# A minibinder against an HPt domain, one mutant at a time

A tyrosine sat among leucines, a phenylalanine and a valine on the helices of the target, an HPt domain-containing protein from Fibrobacter, with arginines and a lysine nearby. A 64-residue minibinder was modelled against this patch. Every structure described here, and every gain, loss or tie, was a computational estimate rather than a measurement.

Target sequence: MTLSEFYSSLGESLDAVLERLRMESRVAKYLGLFLNDPSFSELKAAFAANDAKTAFRAAHTLKGVAANLGLNKLSASSSELTEDLRPEAFTANSQALLEKVEADYVAAVAGIKQLN

Starting binder: SNKKKKLQALIFHEILQFAQKFPDSLDEGFESPEALEFIKLAAKRIQKIDPNFTEKDFIKILKQ

The two are predicted to dock like this:
Amino acid sequence: MTLSEFYSSLGESLDAVLERLRMESRVAKYLGLFLNDPSFSELKAAFAANDAKTAFRAAHTLKGVAANLGLNKLSASSSELTEDLRPEAFTANSQALLEKVEADYVAAVAGIKQLN
Amino acid sequence: SNKKKKLQALIFHEILQFAQKFPDSLDEGFESPEALEFIKLAAKRIQKIDPNFTEKDFIKILKQ
């Protein structure tokens, strides 16, 4: 799967990402580094530990990382969860918002693993 | 190990923040005083985990 096909498969735009990162080789390199980023695993672990402060920080980091990589769907779902967690307490909506983040994260990671 | 993954994540986050703040420096070189100050501070943050990490190491990664 090409880099353009990857972004299109997620409903995103490679051209928009290139305005920031300039080079396809740099985009591909940074997407590869994202596979090792712990923000999502830290987010899940914080939910399991009932640690809303750590969950907020992890969601906020994931939002920023996703935005910089042009993964705007993941950035948006992470942003919704970040705002829900900003008081550093879980709400009745927190689990459903985490599930949206997880769906977007899984789709992005699956696509990155298929890059040529 | 866990320390290596934490170091790699920190470096990655610093690279992304640099690219977001200073996109022109990625194309044109590191001439901006603000970009050079970011590199200095990023290296200091990374040095808390890897004391041997240098500003030159960060610049090398950015140029790749």
């Amino acid at each position: 799967m090409t880099l353009s096909e990857f972004y299109s498969s997620l409903g995103e735009s490679l051209d928009a990402v290139l305005e920031r990162l300039r080079m396809e080789s740099r985009v591909a390199k940074y997407l590869g580094l994202f596979l090792n980023d712990p923000s999502f695993s830290e987010l899940k672990a914080a939910f399991a530990a009932n640690d809303a402060k750590t969950a907020f920080r992890a969601a906020h980091t994931l939002k920023g990382v996703a935005a910089n990589l042009g993964l705007n769907k993941l950035s948006a779902s992470s942003s919704e969860l970040t705002e829900d967690l900003r008081p550093e307490a879980f709400t009745a909506n927190s689990q459903a918002l985490l599930e949206k983040v997880e769906a977007d994260y899984v789709a992005a990671v699956a696509g990155i693993k298929q890059l040529n | 190990s866990n320390k290596k993954k934490k170091l790699q994540a920190l470096i990655f986050h610093e690279i992304l923040q640099f690219a977001q703040k200073f996109p022109d420096s990625l194309d044109e070189g590191f001439e901006s005083p603000e970009a050079l100050e970011f590199i200095k501070l990023a290296a200091k943050r990374i040095q808390k985990i890897d004391p041997n990490f240098t500003e030159k190491d960060f610049i090398k990664i950015l140029k790749q």

The binder's first helix laid F12, I15 and L16 against that tyrosine, target Y30. The following loop met target R22 and R26, and the binder's C-terminal end reached target K29. Each mutant was made from the best design so far, called the parent sequence.

## The loop beside the arginines

The first mutant combined D24L and L26K. Binder D24 had formed a salt bridge with target R22, and L26 had rested on target R26. The mutant was predicted to bind about as strongly as the parent sequence, which was kept. L24 made backbone hydrogen bonds with target R20 and R22 and leaned on R26, while K26 only grazed R22 and binder D27 lost its salt bridge. The new contacts may have offset the lost charge pairs.

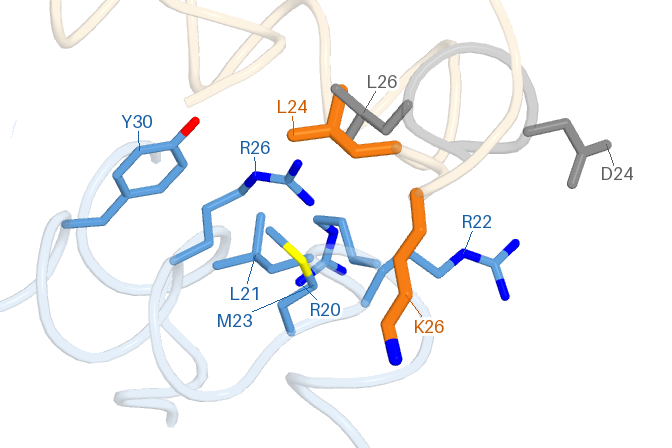
D24L and L26K near target R20, R22 and R26, with the old binder laid onto the new pose, old side chains gray, new ones orange and target residues blue. Throughout, dashed lines are the polar contacts of just the one model drawn; the discussion ignores those that don't recur across predictions.

## The hydrophobic patch and its edges

Next came F12W with L62D. Binder F12 had nestled among target Y30, L33, F34, D37 and V65, while L62, in the third helix, had brushed target R26. The predicted result was a large setback. No reliable bound arrangement emerged. Tryptophan may have been too bulky, or aspartate may have unsettled the third helix, but the pair could not separate these effects.

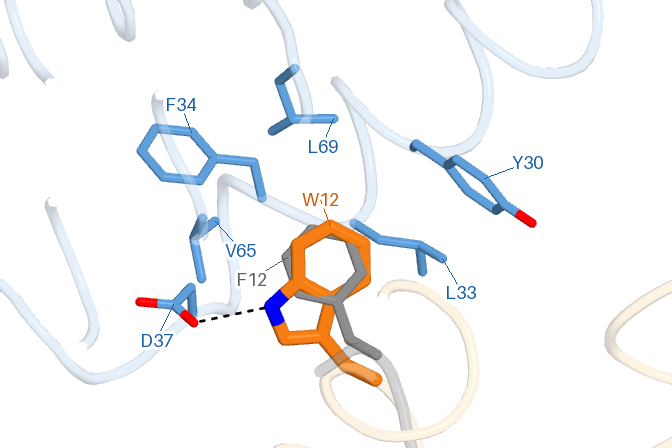
F12W among target Y30, L33, F34 and V65.

F12V changed the same phenylalanine, accompanied by L26K at the leucine lying on target R26. Together they yielded a binder expected to grip far less firmly than the parent sequence. It could not be placed on the target with confidence. Valine probably left much of the ring's space empty, though L26K may have contributed.

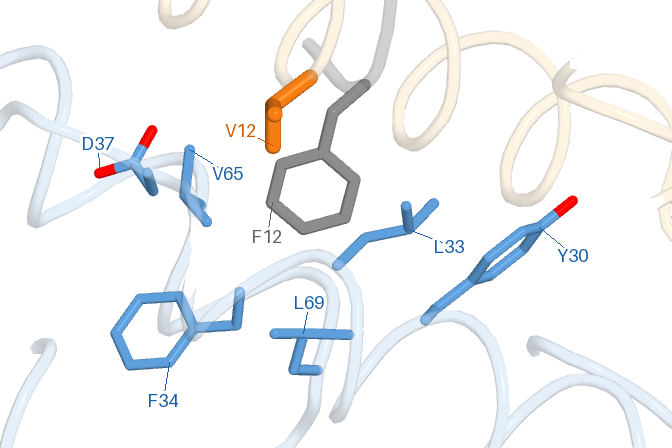
F12V among target Y30, L33, F34 and V65.

F12Y, made alone, added a hydroxyl to the ring lying against target L33 and F34. This mutant was predicted to bind far more weakly than the parent sequence. Again its placement was uncertain. Burying a hydroxyl without a hydrogen-bond partner is costly, which could explain so large a response to one extra oxygen.

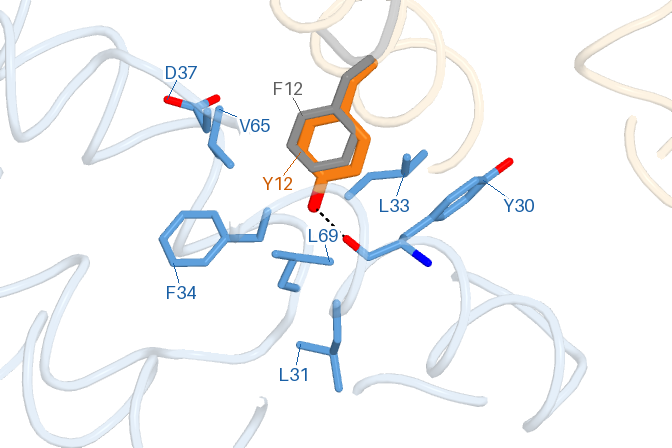
F12Y with target Y30, L31, L33, F34 and V65.

At the edge of the site, D27E lengthened a binder loop residue that had formed a salt bridge with target R22. The computed verdict was a neutral change, and it was not kept. E27 only skimmed target R22, M23 and R26, suggesting that the original bridge added little, as is common for charge pairs exposed to water.

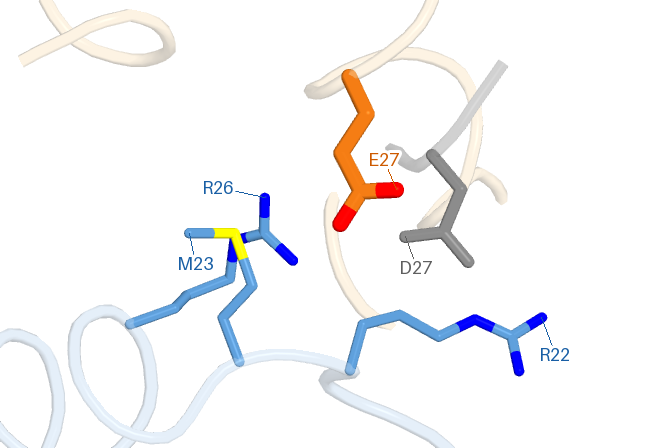
D27E beside target R22, M23 and R26.

F12M and I15V altered two binder residues that had both pressed on target Y30. The pair gave a weaker predicted grip than the parent sequence. M12 still reached target L33, F34, D37 and V65 but lost Y30, while V15 stayed on it. Binder L16 also slipped off target V65. A flexible methionine and a smaller valine plausibly filled the patch less well, though neither was tested alone.

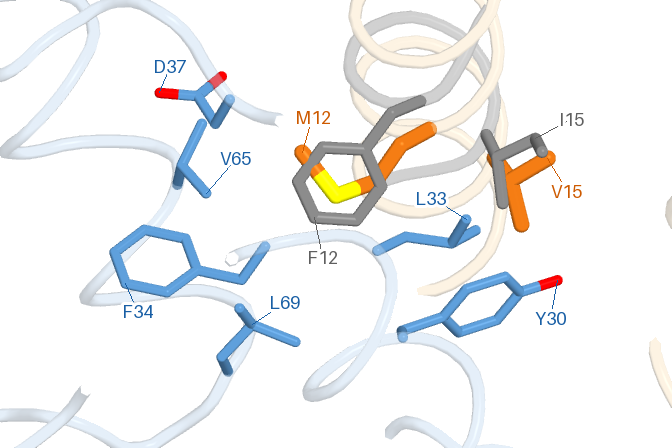
F12M and I15V against target Y30, L33, F34 and V65.

## Around target D37

H13Q replaced the binder histidine that had lain against target D37 and hydrogen-bonded to it. In the model, this mutant bound less strongly than the parent sequence. Q13 made only glancing contact with target T61 and V65. Losing the D37 bond was the likely cost, and a new salt bridge from binder D27 to target R26 apparently did not repay it.

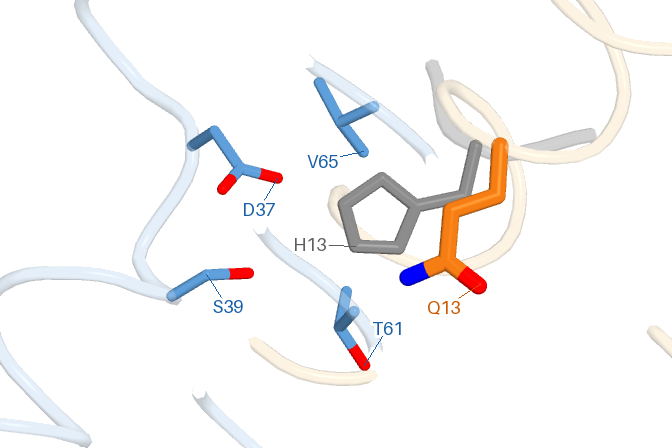
H13Q near target D37, S39, T61 and V65.

H13I exchanged the same partner of D37, while A19S changed a binder alanine at the fringe of target R20 and L21. In sum, the prediction was a setback. I13 settled on target T61, and S19 made only faint contacts. Isoleucine's side chain cannot hydrogen-bond, so the result fitted a need to engage D37, although the serine may have shared the blame.

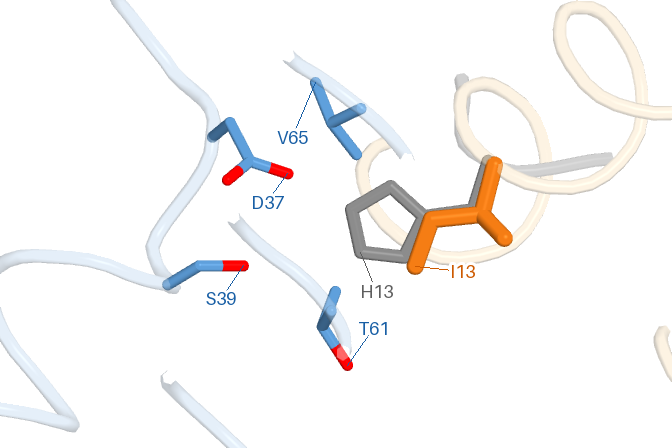
H13I near target D37, S39, T61 and V65.

## Along the first helix, across target Y30

I15M swapped the branched binder side chain on target Y30 for a longer, unbranched one. It yielded a binder predicted to grip more firmly, and this became the parent sequence. M15 kept Y30 and also reached target L33. Methionine's length and flexibility probably let it cover more of the hydrophobic surface.

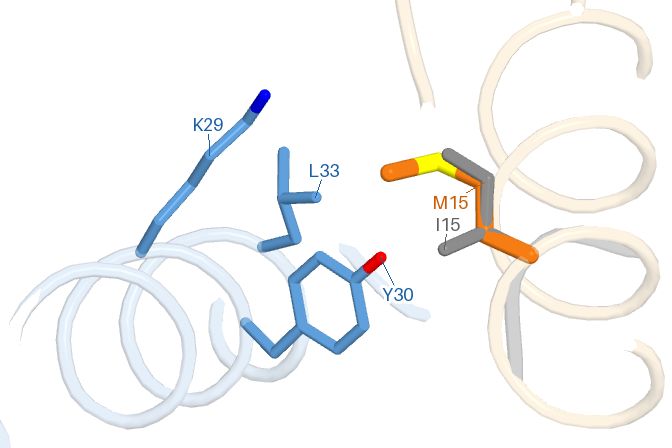
I15M beside target K29, Y30 and L33.

Q20V and L26I followed. Binder Q20 had rested on target N68, and L26 on target R26. The mutant was computed to bind more strongly than the parent sequence, and both mutations were carried forward. V20 touched target R20 as well as N68, while I26 lay only loosely by target R26 and Y30. Binder H13, A19 and P23 gained packing against target V65, Y30 and R22 respectively, and D27 let go of R22. The binder seemed to have seated itself more snugly, but neither mutation could be credited alone.

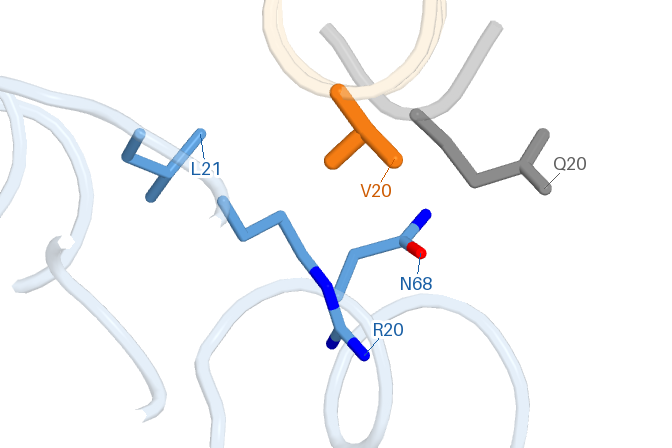
Q20V near target R20, L21 and N68.

F12L was paired with the reversion V20Q, changing the ring in the hydrophobic patch and the valine on target R20 and N68. The modelled outcome was a large setback. L12 held target Y30, L33 and F34 but fell short of D37 and V65, and Q20 hardly reached its neighbours. Binder A19 and P23 lost their contacts too. Since glutamine had served at position 20 earlier, the missing ring was a plausible main cause, though both changes could have mattered.

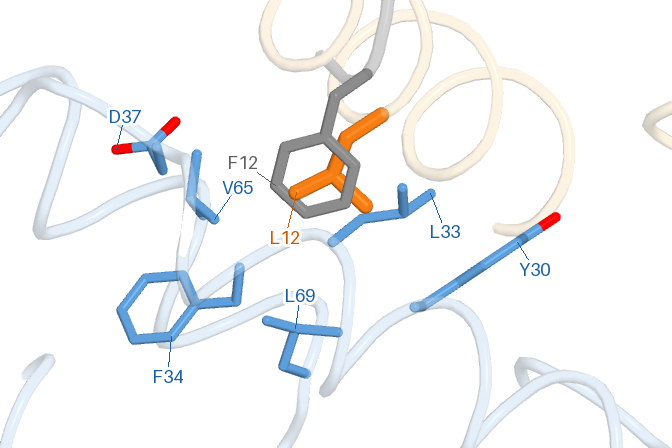
F12L among target Y30, L33, F34, D37 and V65.

M15E came with I61L. Binder M15 had been lying on target Y30, and I61 had made a backbone hydrogen bond to target K29. The resulting binder was expected to hold the target more firmly, and it became the parent sequence. E15 stayed on Y30 and added a salt bridge to K29, while L61 preserved the backbone bond. Glutamate can pack with its carbon stem and pair with its charged tip, which offered a likely explanation, although I61L was never tested separately.

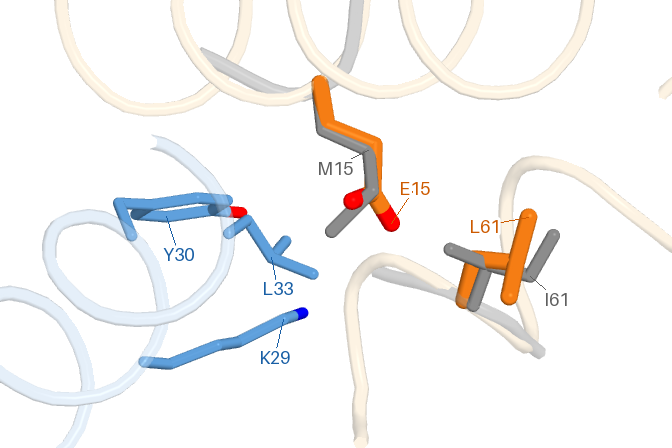
M15E and I61L near target K29, Y30 and L33.

## The polar rim and beyond

H13R and R45E were tried together. Binder H13 had bonded to target D37 and touched V65, whereas R45, in the second helix, had no lasting target contact. Predicted binding was about as strong as that of the parent sequence, which stayed in place. R13 formed a salt bridge with target D37, hydrogen-bonded to S39 and lay on T61, while E45 found no steady partner. Arginine appeared to be another way of satisfying D37.

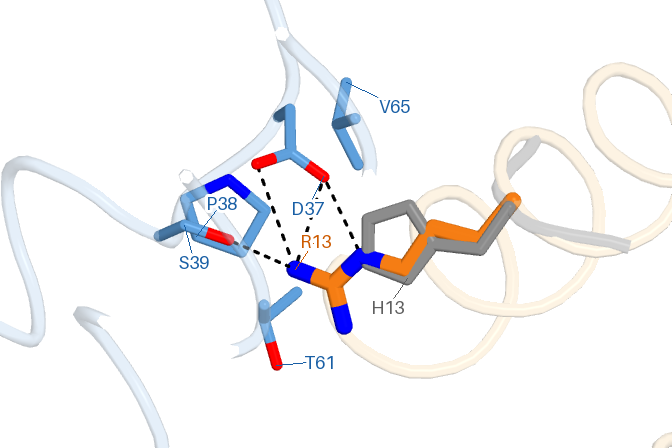
H13R with target D37, P38, S39, T61 and V65.

H13R was then made alone, again replacing the histidine on target D37 and V65. The estimate was a neutral change, so histidine remained. R13 made the same contacts as in the double mutant, and binder E15 gained a hydrogen bond to target Y30. Set beside glutamine and isoleucine, this suggested that keeping a bond to D37 mattered more than adding contacts around it.

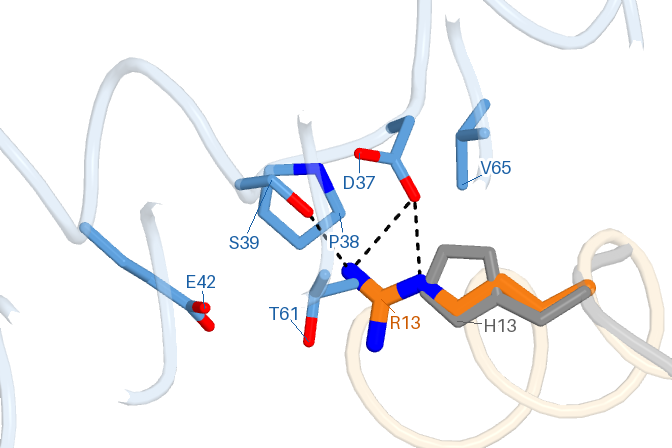
H13R with target D37, S39, E42, T61 and V65.

P23D replaced a binder loop proline that had rested on target R22 and made a backbone hydrogen bond to R26. It produced a binder predicted to grip less firmly than the parent sequence. D23 stayed on R22 and added a salt bridge there, but the bond to R26 disappeared. Proline restricts the backbone, and it may have held the loop in a shape worth more than another charge pair.

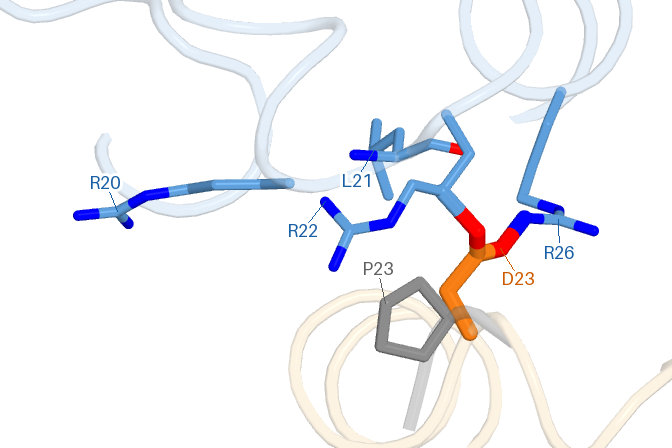
P23D beside target R20, L21, R22 and R26.

E15I and D24N removed two negative charges from the binder. E15 had paired with target K29 while lying on Y30, and D24 had paired with target R22. This mutant was computed to bind less strongly than the parent sequence. I15 kept only Y30, N24 made a hydrogen bond to R22, and binder P23 lost its backbone bond to target R26. Giving up both salt bridges on this positively charged surface was the probable cause, with each one's share unknown.

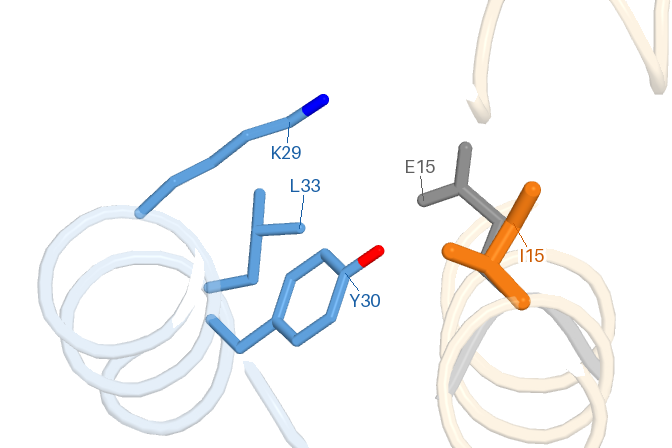
E15I beside target K29, Y30 and L33.

K6R changed a lysine early in the binder's first helix that had no persistent contact with the target. The prediction amounted to a neutral change, and it was not adopted. R6 made no steady contact either, so the interface presumably felt little of this swap between positive residues.

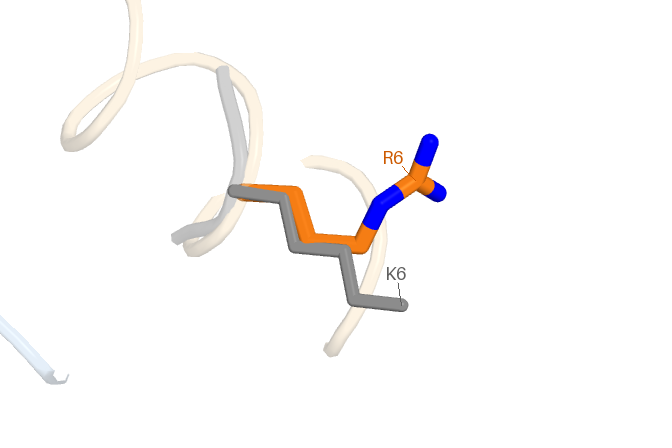
K6R, with no target residue close enough to be drawn.

## The assembled interface

The best design overall was the one produced by M15E and I61L. It differed from the start by I15E, Q20V, L26I and I61L, and it was predicted to bind far better, with a confidently modelled interface.

Final binder: SNKKKKLQALIFHEELQFAVKFPDSIDEGFESPEALEFIKLAAKRIQKIDPNFTEKDFIKLLKQ

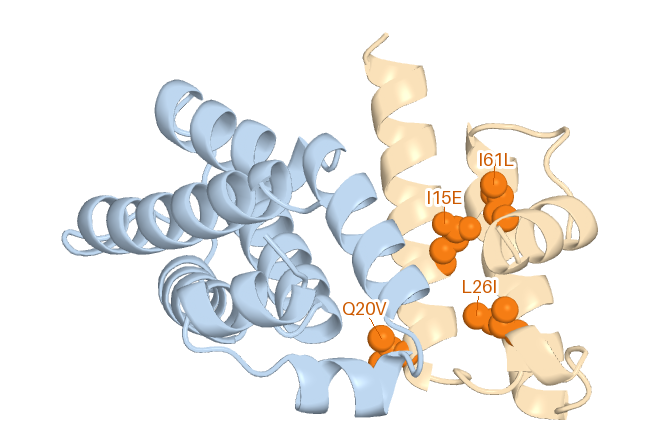
The whole final complex, with the target pale blue, the binder pale orange and side chains that differ from the start as orange spheres.

Above all, the predictions favored phenylalanine at binder position 12, set against target Y30, L33, F34 and V65, with L16 packed alongside. Every mutant that replaced it fared worse, although only tyrosine was tested alone. Position 13 called for a partner to target D37, either histidine or arginine. Position 15 did best with a side chain that lay on target Y30 and reached beyond it, as methionine did to L33 and glutamate did to K29.

Toward the loop, the predictions favored valine at binder position 20 together with isoleucine at 26, and proline at 23. Binder D24 and D27 ended up paired with target R22 and R26, though the loop's salt bridges looked replaceable, and position 61 held target K29 through its backbone with either isoleucine or leucine. The changes to avoid were altering the phenylalanine, abandoning D37, trading the proline for aspartate, and removing the charges at 15 and 24 together.